The target was the calponin-homology (CH) domain of fimbrin from Dictyostelium discoideum: PIADADIVNWTNSKLSAAGKKQISGFKDSTISTGIPILDVIEAVRPGSVDPALVATSGSAEDNLLNAKLAVSTARKVGAVVFALPEDIVEVKPKMVLTLFASLWQVEM

The starting design was a 79-residue helical minibinder: GLTAADARRAFRIAADHFSLDPILGFLRSLKGWDEDALDEPGSEEAQRQFEDALEELDAAAEDEDPEAAEELRRILAKR

Predicted structure:
């Protein structure tokens, strides 16, 4: 059986290998930027995320744009995505957890 | 048939009410599947894949939350 912690650990292994900041869990407020998800997608499939499209201001508008990019890009690399961009921005833990789990399953 | 919105509603019910293991099995059975395909012409295979996966999820998780499982069955009945 896979536990929540296993998904966090996998996610953080991807982030760390890419030199990125780890998340504290699926309630980590930095997830609302969409950037941790985009970083994991890029780690799973190098070249999948165009850095010029990633907004870094932290504004609500930019976070929503990143979240939309994360959903579309995750689907393009083969993840099953039920999360809406709003689930990412609002940091809905169950939807975030399952999005990261779907990305892990792309590697499997 | 089921729409992409139906699929999102079903998954959210499952994610909110069931343990992780049946959810991961559900996601694994849909590997590579795109919910937006449900809304496109020629969606019969995508419909079948989702319905089969949801029936399996219902069977795997009904004892965890029978009310949530009933709601999933209502979504299936819409098709």
């Amino acid at each position: 059986p896979i536990a929540d912690a296993d998904i966090v650990n996998w996610t953080n292994s991807k982030l760390s290998a890419a030199g990125k900041k780890q998340i504290s869990g699926f309630k980590d407020s930095t997830i609302s930027t969409g950037i941790p998800i985009l970083d994991v997608i890029e780690a799973v499939r190098p070249g999948s995320v165009d850095p010029a499209l990633v907004a870094t201001s932290g504004s609500a508008e930019d976070n929503l744009l990143n979240a939309k990019l994360a959903v579309s890009t995750a689907r393009k690399v083969g993840a099953v995505v039920f999360a809406l961009p709003e689930d990412i921005v609002e940091v809905k833990p169950k939807m975030v957890l399952t999005l990261f789990a779907s990305l892990w399953q792309v590697e499997m | 048939g089921l729409t992409a919105a139906d699929a999102r509603r079903a998954f959210r019910i499952a994610a909110d009410h069931f343990s992780l293991d049946p959810i991961l099995g559900f996601l694994r059975s849909l590997k590579g599947w795109d919910e937006d395909a449900l809304d496109e012409p020629g969606s019969e295979e995508a419909q079948r894949q989702f319905e089969d996966a949801l029936e399996e999820l219902d069977a795997a998780a009904e004892d965890e939350d029978p009310e949530a499982a009933e709601e999933l069955r209502r979504i299936l009945a819409k098709r």

The site combined nonpolar target loop residues (Ile2, Ala3, Val80, Phe82 and Leu84) with a helix bearing Lys94, Met95, Thr98 and Gln105. Target Arg75 and Asp87 offered partners for salt bridges. All structures and binding outcomes here came from evaluating computer models, and none was measured.

## Candidate 1

The swap p.Leu20Tyr replaced a leucine in binder helix 2 that rested against target Ile2, Ala3 and Ile7. The candidate was a far poorer predicted binder than the parent sequence, meaning the best design so far, and was dropped. Tyrosine lay against target Asp4, Lys94 and Leu97 instead, suggesting that its ring did not fit leucine's nonpolar niche.

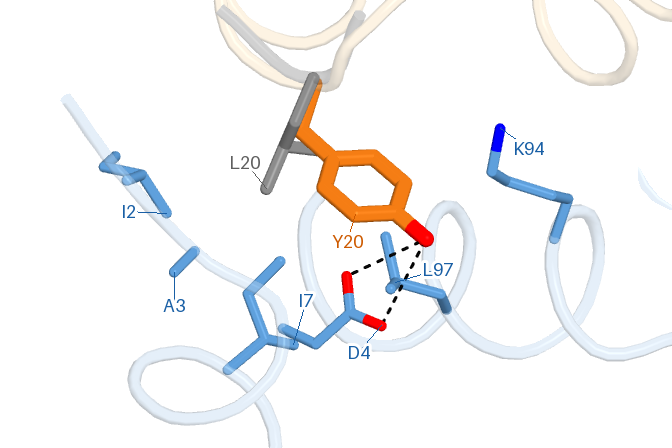
The swap p.Leu20Tyr, with the old side chain gray, the new one orange, and target residues including Ile2, Asp4 and Leu97 blue. The close-ups each come from a single predicted structure, whose polar contacts are dashed; the discussion ignores those that don't recur across predictions.

## Candidate 2

With p.Leu20His, the same leucine gave way to a polar ring. This was predicted to diminish binding greatly. Histidine hydrogen-bonded to target Asp4 and touched Lys94 and Leu97, which apparently could not repay the packing lost at target Ile2, Ala3 and Ile7.

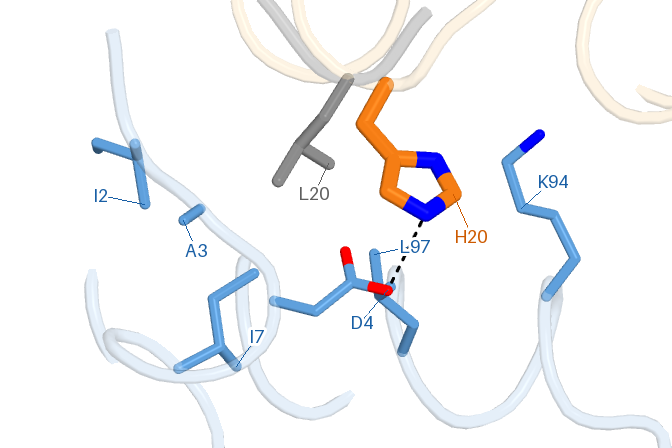
The swap p.Leu20His among target Ile2, Asp4, Lys94 and Leu97.

## Candidate 3

In p.Arg12Glu + p.Phe26Arg + p.Lys31Ala, the arginine had formed a salt bridge with target Asp87, the phenylalanine had touched Phe82, and the lysine had hydrogen-bonded to the Gln105 backbone. A much poorer predicted binder resulted, with no reliable placement on the target. Glutamate may have repelled target Asp87, although no swap was tested alone.

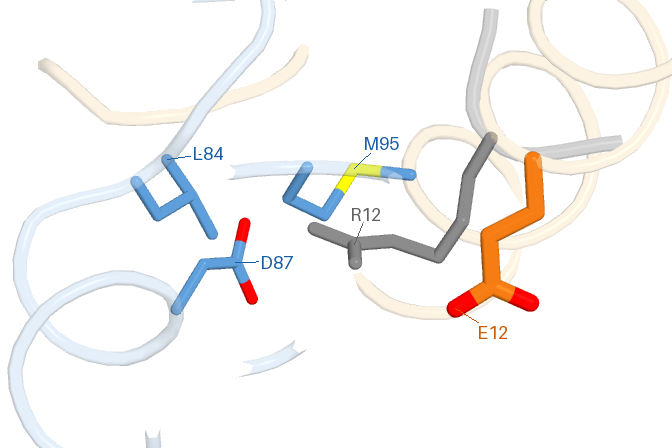
The swap p.Arg12Glu beside target Leu84, Asp87 and Met95.

## Candidate 4

The set p.Ala7Glu + p.Arg12Phe + p.Leu27Ala changed an alanine grazing target Phe82, the arginine paired with Asp87, and a leucine covering Val80 and Phe82. It was predicted to diminish binding sharply. The binder's position became uncertain, plausibly because a salt bridge and nonpolar bulk were removed together.

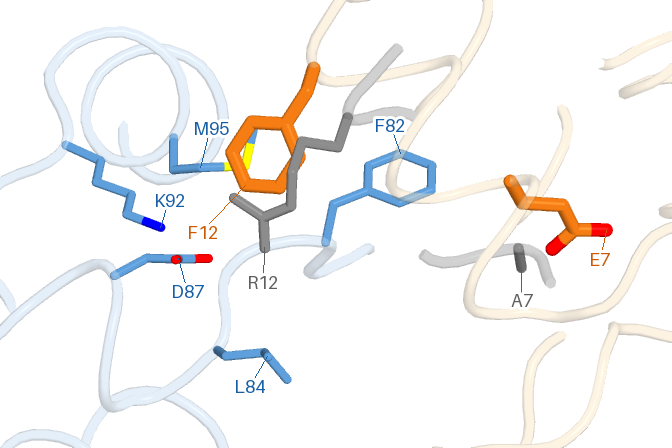
The swaps p.Ala7Glu + p.Arg12Phe near target Phe82, Asp87 and Met95.

## Candidate 5

Before p.Ala7Tyr + p.Phe11Tyr + p.Phe50Trp, all three residues met target Phe82, the alanine only lightly, and binder Phe11 also reached target Met95 and Thr98. This was a far poorer predicted binder. Both tyrosines kept the old contacts, but binder Trp50 had no stable partner and binder Asp36 lost its salt bridge to target Arg75. The larger rings may have crowded the interface.

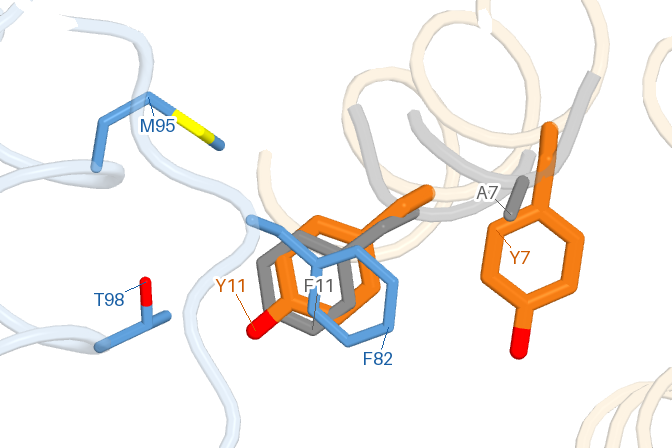
The swaps p.Ala7Tyr + p.Phe11Tyr with target Phe82, Met95 and Thr98.

## Candidate 6

The swap p.Trp33Phe shrank a binder loop residue that leaned on target Phe82. It was predicted to boost binding and entered the parent sequence. Phenylalanine only brushed target Val80 and Phe82, but binder Glu35 now reached that same Phe82, so the smaller ring perhaps let its neighbours settle closer.

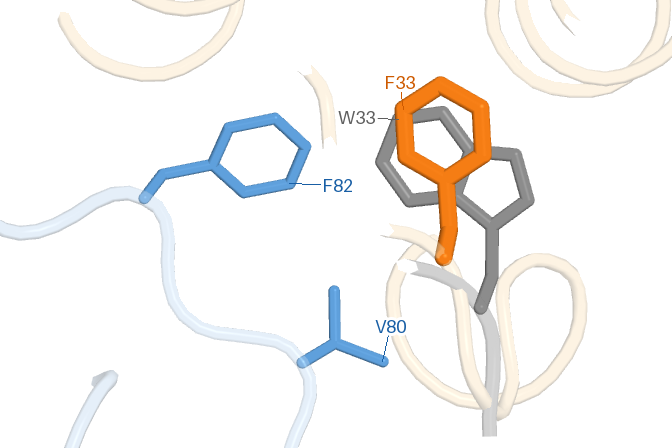
The swap p.Trp33Phe beside target Val80 and Phe82.

## Candidate 7

In p.Asp16Tyr + p.Phe26Val + p.Lys31Phe, the aspartate had grazed target Lys94, the phenylalanine had pressed against Phe82, and the lysine had brushed Val80. The combination was a much poorer predicted binder. No dependable complex emerged, so the lost aromatic contact remained only a possible cause.

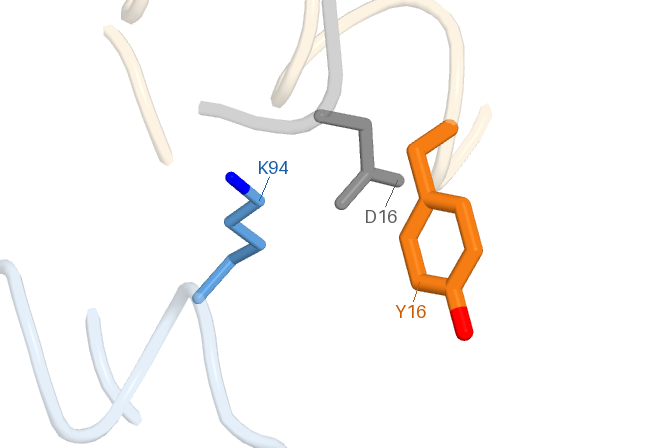
The swap p.Asp16Tyr near target Lys94, overlaid on the parent's pose.

## Candidate 8

Of the residues changed by p.Arg28Lys + p.Ala61Asp + p.Pro66Asp, only the arginine reached the target, lightly, at Gln105. The swaps were predicted to diminish binding severely, leaving the binder's placement unresolved. The old contacts did not explain this.

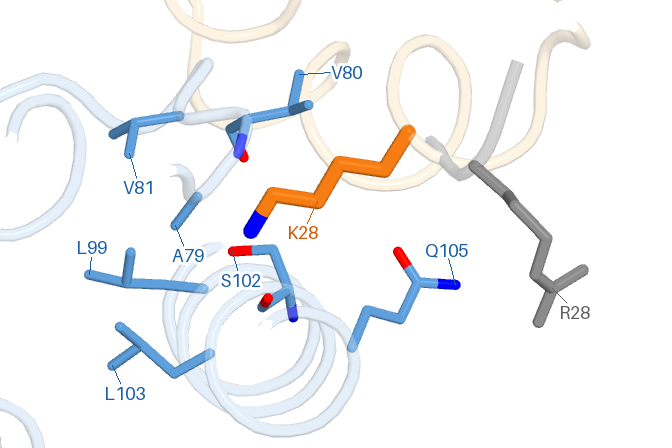
The swap p.Arg28Lys with target residues including Val80, Ser102 and Gln105.

## Candidate 9

The set p.Leu20Met + p.Leu24Thr + p.Leu30Phe replaced three helix 2 leucines, the first two touching target Ile2 and the third Val80 and Phe82. It gave a far poorer predicted binder. Threonine preserved the old contacts, but methionine left target Ile2 and Ala3 for Leu97 and Thr98, and phenylalanine kept only Val80. Staying hydrophobic was probably insufficient without leucine's shape.

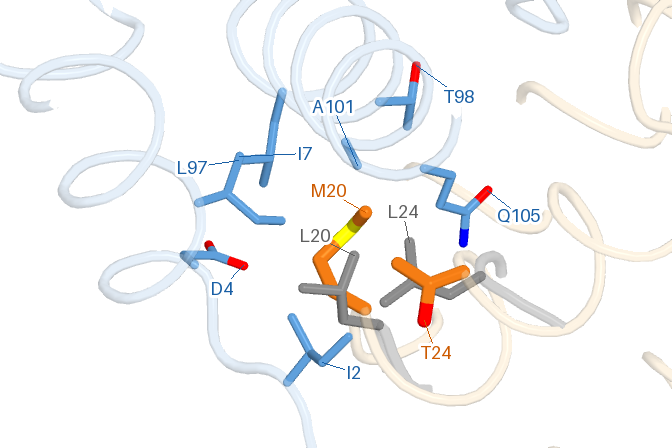
The swaps p.Leu20Met + p.Leu24Thr among target Ile2, Ile7, Leu97 and Gln105.

## Candidate 10

With p.Phe11Ala + p.Ala15Leu + p.Asp16Gln, helix 1 changed at the ring covering target Phe82, Met95 and Thr98 and at two residues grazing Lys94. Predicted binding was essentially unchanged, and the parent sequence stayed. Binder Leu15 now touched all three of the ring's partners, apparently compensating for the bulk removed one helical turn away.

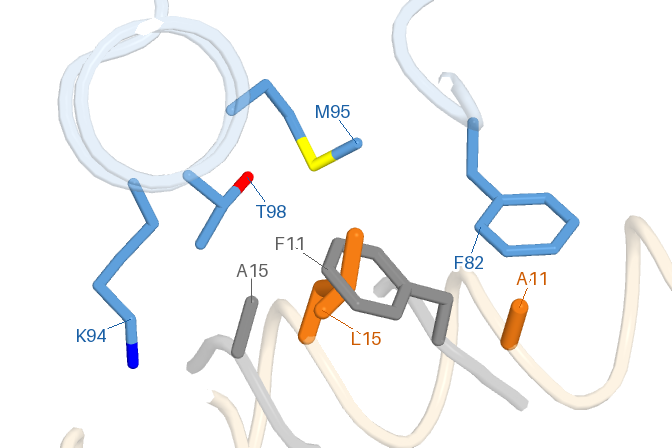
The swaps p.Phe11Ala + p.Ala15Leu against target Phe82, Lys94, Met95 and Thr98.

## Candidate 11

The swaps p.Ala7Val + p.Phe11Met + p.Arg12Leu altered two neighbours of target Phe82 and the partner of target Asp87. They were predicted to diminish binding greatly. Each new side chain found nonpolar contacts, but the salt bridge vanished, and binder Phe26 and Phe50 left target Phe82. Either loss could have mattered.

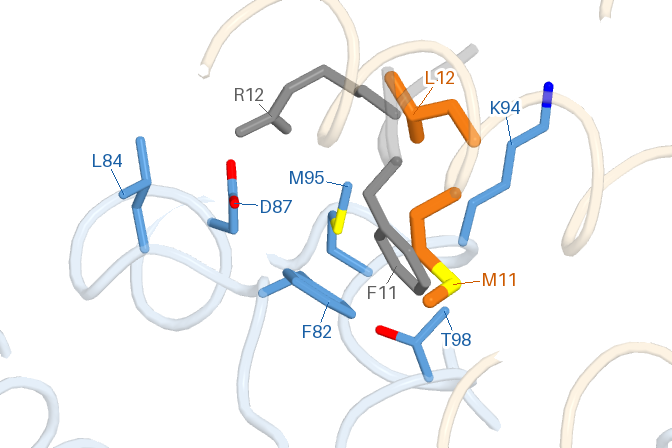
The swaps p.Phe11Met + p.Arg12Leu near target Phe82, Asp87 and Met95.

## Candidate 12

The swap p.Arg8Asp replaced a helix 1 arginine lying against target Leu84. The result was a poorer predicted binder. Aspartate merely skimmed target Phe82, probably being too short to supply the packing of arginine's long side chain.

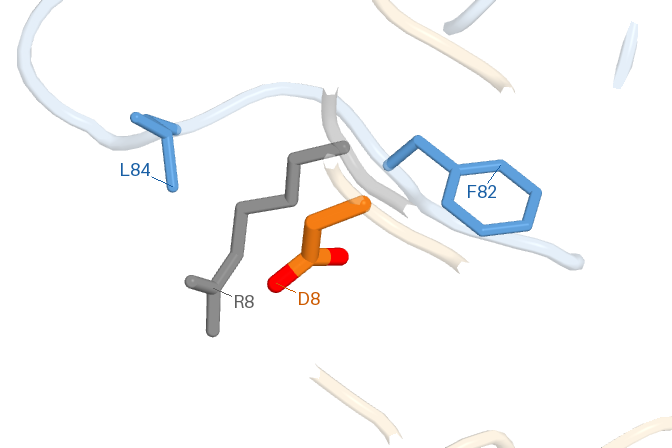
The swap p.Arg8Asp beside target Phe82 and Leu84.

## Candidate 13

In p.Leu24Arg + p.Asp34Gly + p.Glu35Asp, the leucine had contacted target Ile2 and Gln105, while both acids had met Arg75, the glutamate through a salt bridge. This candidate was a far poorer predicted binder, without a trustworthy pose. Placing charge beside target Ile2 or loosening the binder loop with glycine might have contributed.

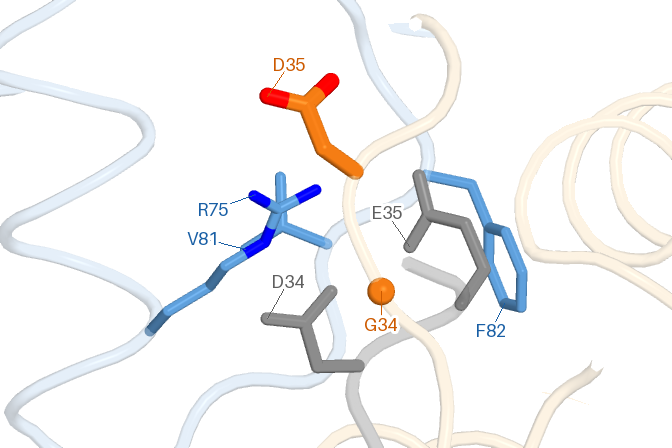
The swaps p.Asp34Gly + p.Glu35Asp near target Arg75, Val81 and Phe82, overlaid on the parent's pose.

## Candidate 14

The set p.Leu20Gln + p.Leu27His + p.Phe33Tyr changed one residue facing target Ile2, Ala3 and Ile7 and two facing Val80 and Phe82. It was predicted to diminish binding steeply. New contacts could not be assigned, but polar groups likely suited these nonpolar patches badly.

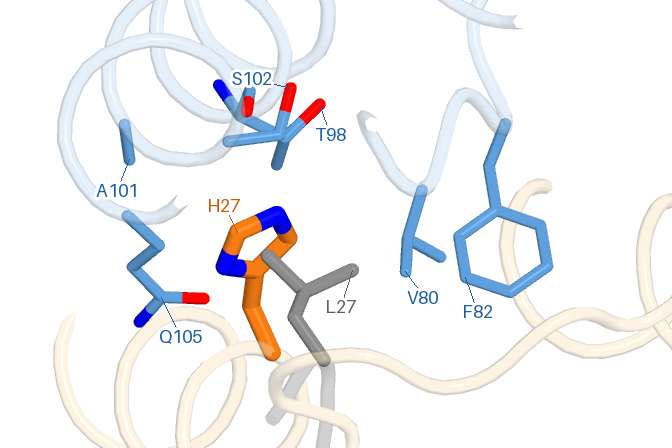
The swap p.Leu27His among target Val80, Phe82 and Thr98.

## Candidate 15

The swap p.Gly25Pro affected a helix 2 glycine with no lasting target contact. Predicted binding stayed about level, and the swap was not kept. Proline also lacked a target partner, which may explain the tolerance, although contacts shifted at binder Leu20 and Asp21.

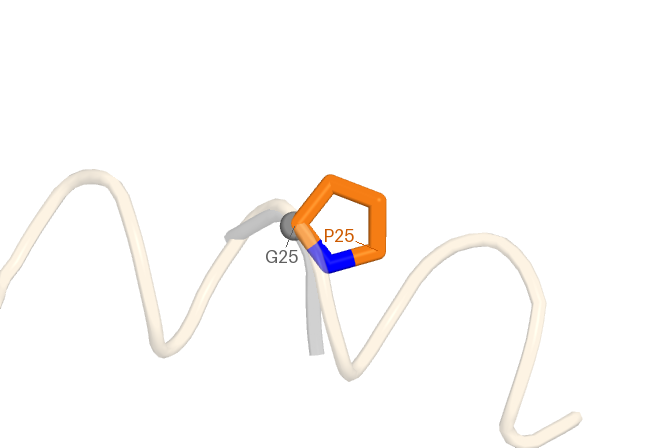
The swap p.Gly25Pro, with no target residue near enough to draw.

## Candidate 16

Three aspartates changed in p.Asp21Asn + p.Asp36Val + p.Asp58Ile. The first had touched target Pro1 and hydrogen-bonded to the Ile2 backbone, the second had grazed Arg75, and the third had no stable partner. This better predicted binder became the parent sequence. Asparagine kept the old contacts and added packing against target Ile2, while valine and isoleucine stayed off the target. That closer fit or the reduced negative charge may have helped, but no swap was isolated.

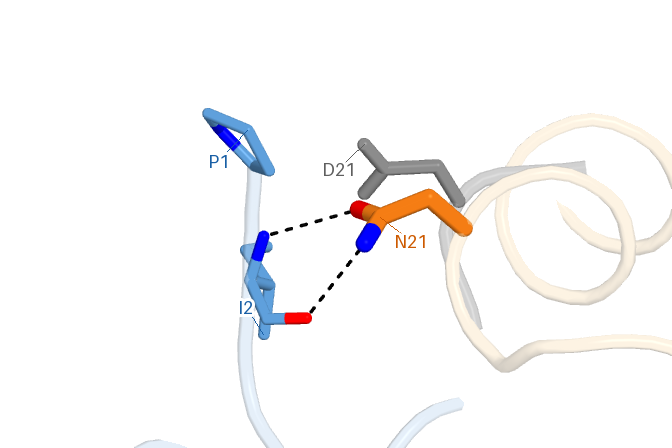
The swap p.Asp21Asn beside target Pro1 and Ile2.

## Candidate 17

With p.Ala15Thr + p.Leu20Phe + p.Asn21Trp, an alanine brushing target Lys94 and Met95 changed alongside two residues holding Ile2. The trio was predicted to diminish binding greatly. Threonine engaged target Lys94 and Met95, but phenylalanine shifted to Asp4 and Leu97, and tryptophan lost the hydrogen bond to Ile2. Again, a ring seemed ill-suited to binder position 20.

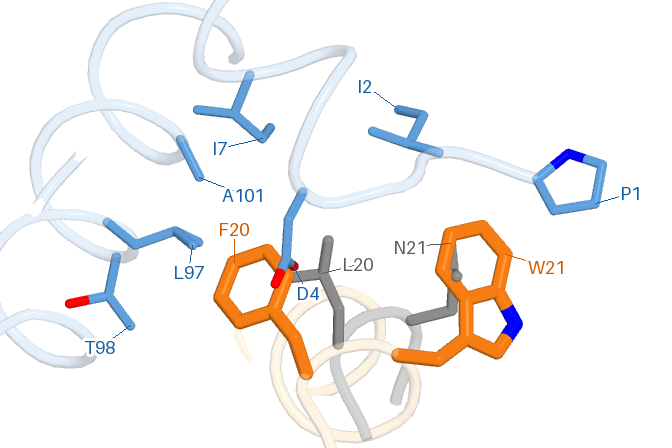
The swaps p.Leu20Phe + p.Asn21Trp among target Pro1, Ile2, Asp4 and Leu97.

## Candidate 18

The set p.Ala15Val + p.Glu35Pro + p.Val36Asp replaced that same alanine, a glutamate salt-bridged to target Arg75, and a valine without a target partner. It was predicted to boost binding and was kept. Binder Val15 met target Lys94, binder Pro35 met target Phe82, and the restored aspartate made no lasting contact. Added packing may have outweighed the lost salt bridge, though the swaps' separate effects were unknown.

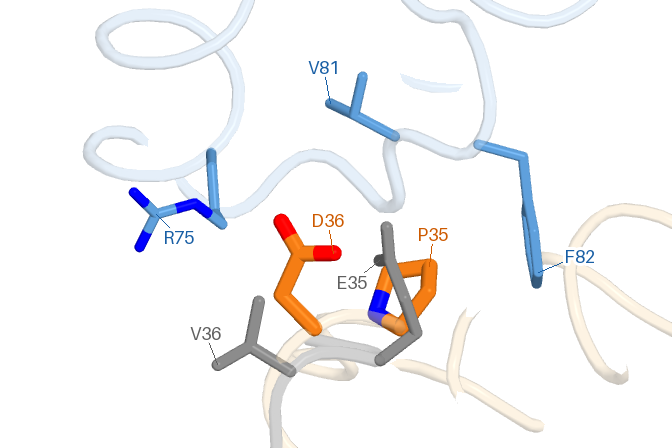
The swaps p.Glu35Pro + p.Val36Asp with target Arg75, Val81 and Phe82.

## What the predictions favored

Candidate 18 was the best overall and a far better predicted binder than the start. It carried p.Ala15Val + p.Asp21Asn + p.Trp33Phe + p.Glu35Pro + p.Asp58Ile.

Its sequence was: GLTAADARRAFRIAVDHFSLNPILGFLRSLKGFDPDALDEPGSEEAQRQFEDALEELIAAAEDEDPEAAEELRRILAKR

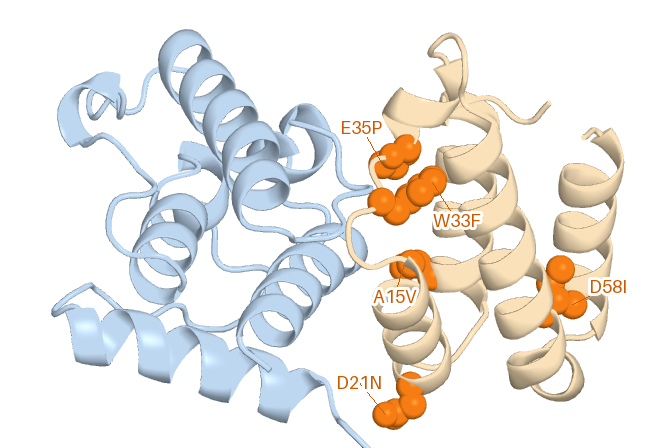
The final complex, with the target pale blue, the binder pale orange, and side chains differing from the start as orange spheres.

The predictions favored a nonpolar cradle around target Phe82, built from binder Phe11, Phe26, Leu27, Leu30, Phe33, Pro35 and Phe50. Phenylalanine was preferred to tryptophan at position 33, and losing bulk at 11 was tolerated in a candidate that added it at 15. A second anchor held target Ile2 through binder Leu20, Leu24 and the hydrogen-bonding Asn21, while compact binder Val15 rested on target Lys94.

Around these patches, the favored design paired binder Arg12 with target Asp87 and binder Asp34 with target Arg75, and laid the long binder Arg8 against target Leu84. The predictions disfavored rings or polar side chains at binder position 20 and aspartate at 8. With less certainty, because the swaps came in groups, they also argued against replacing binder Arg12 or making binder Phe26 and Leu27 smaller or polar.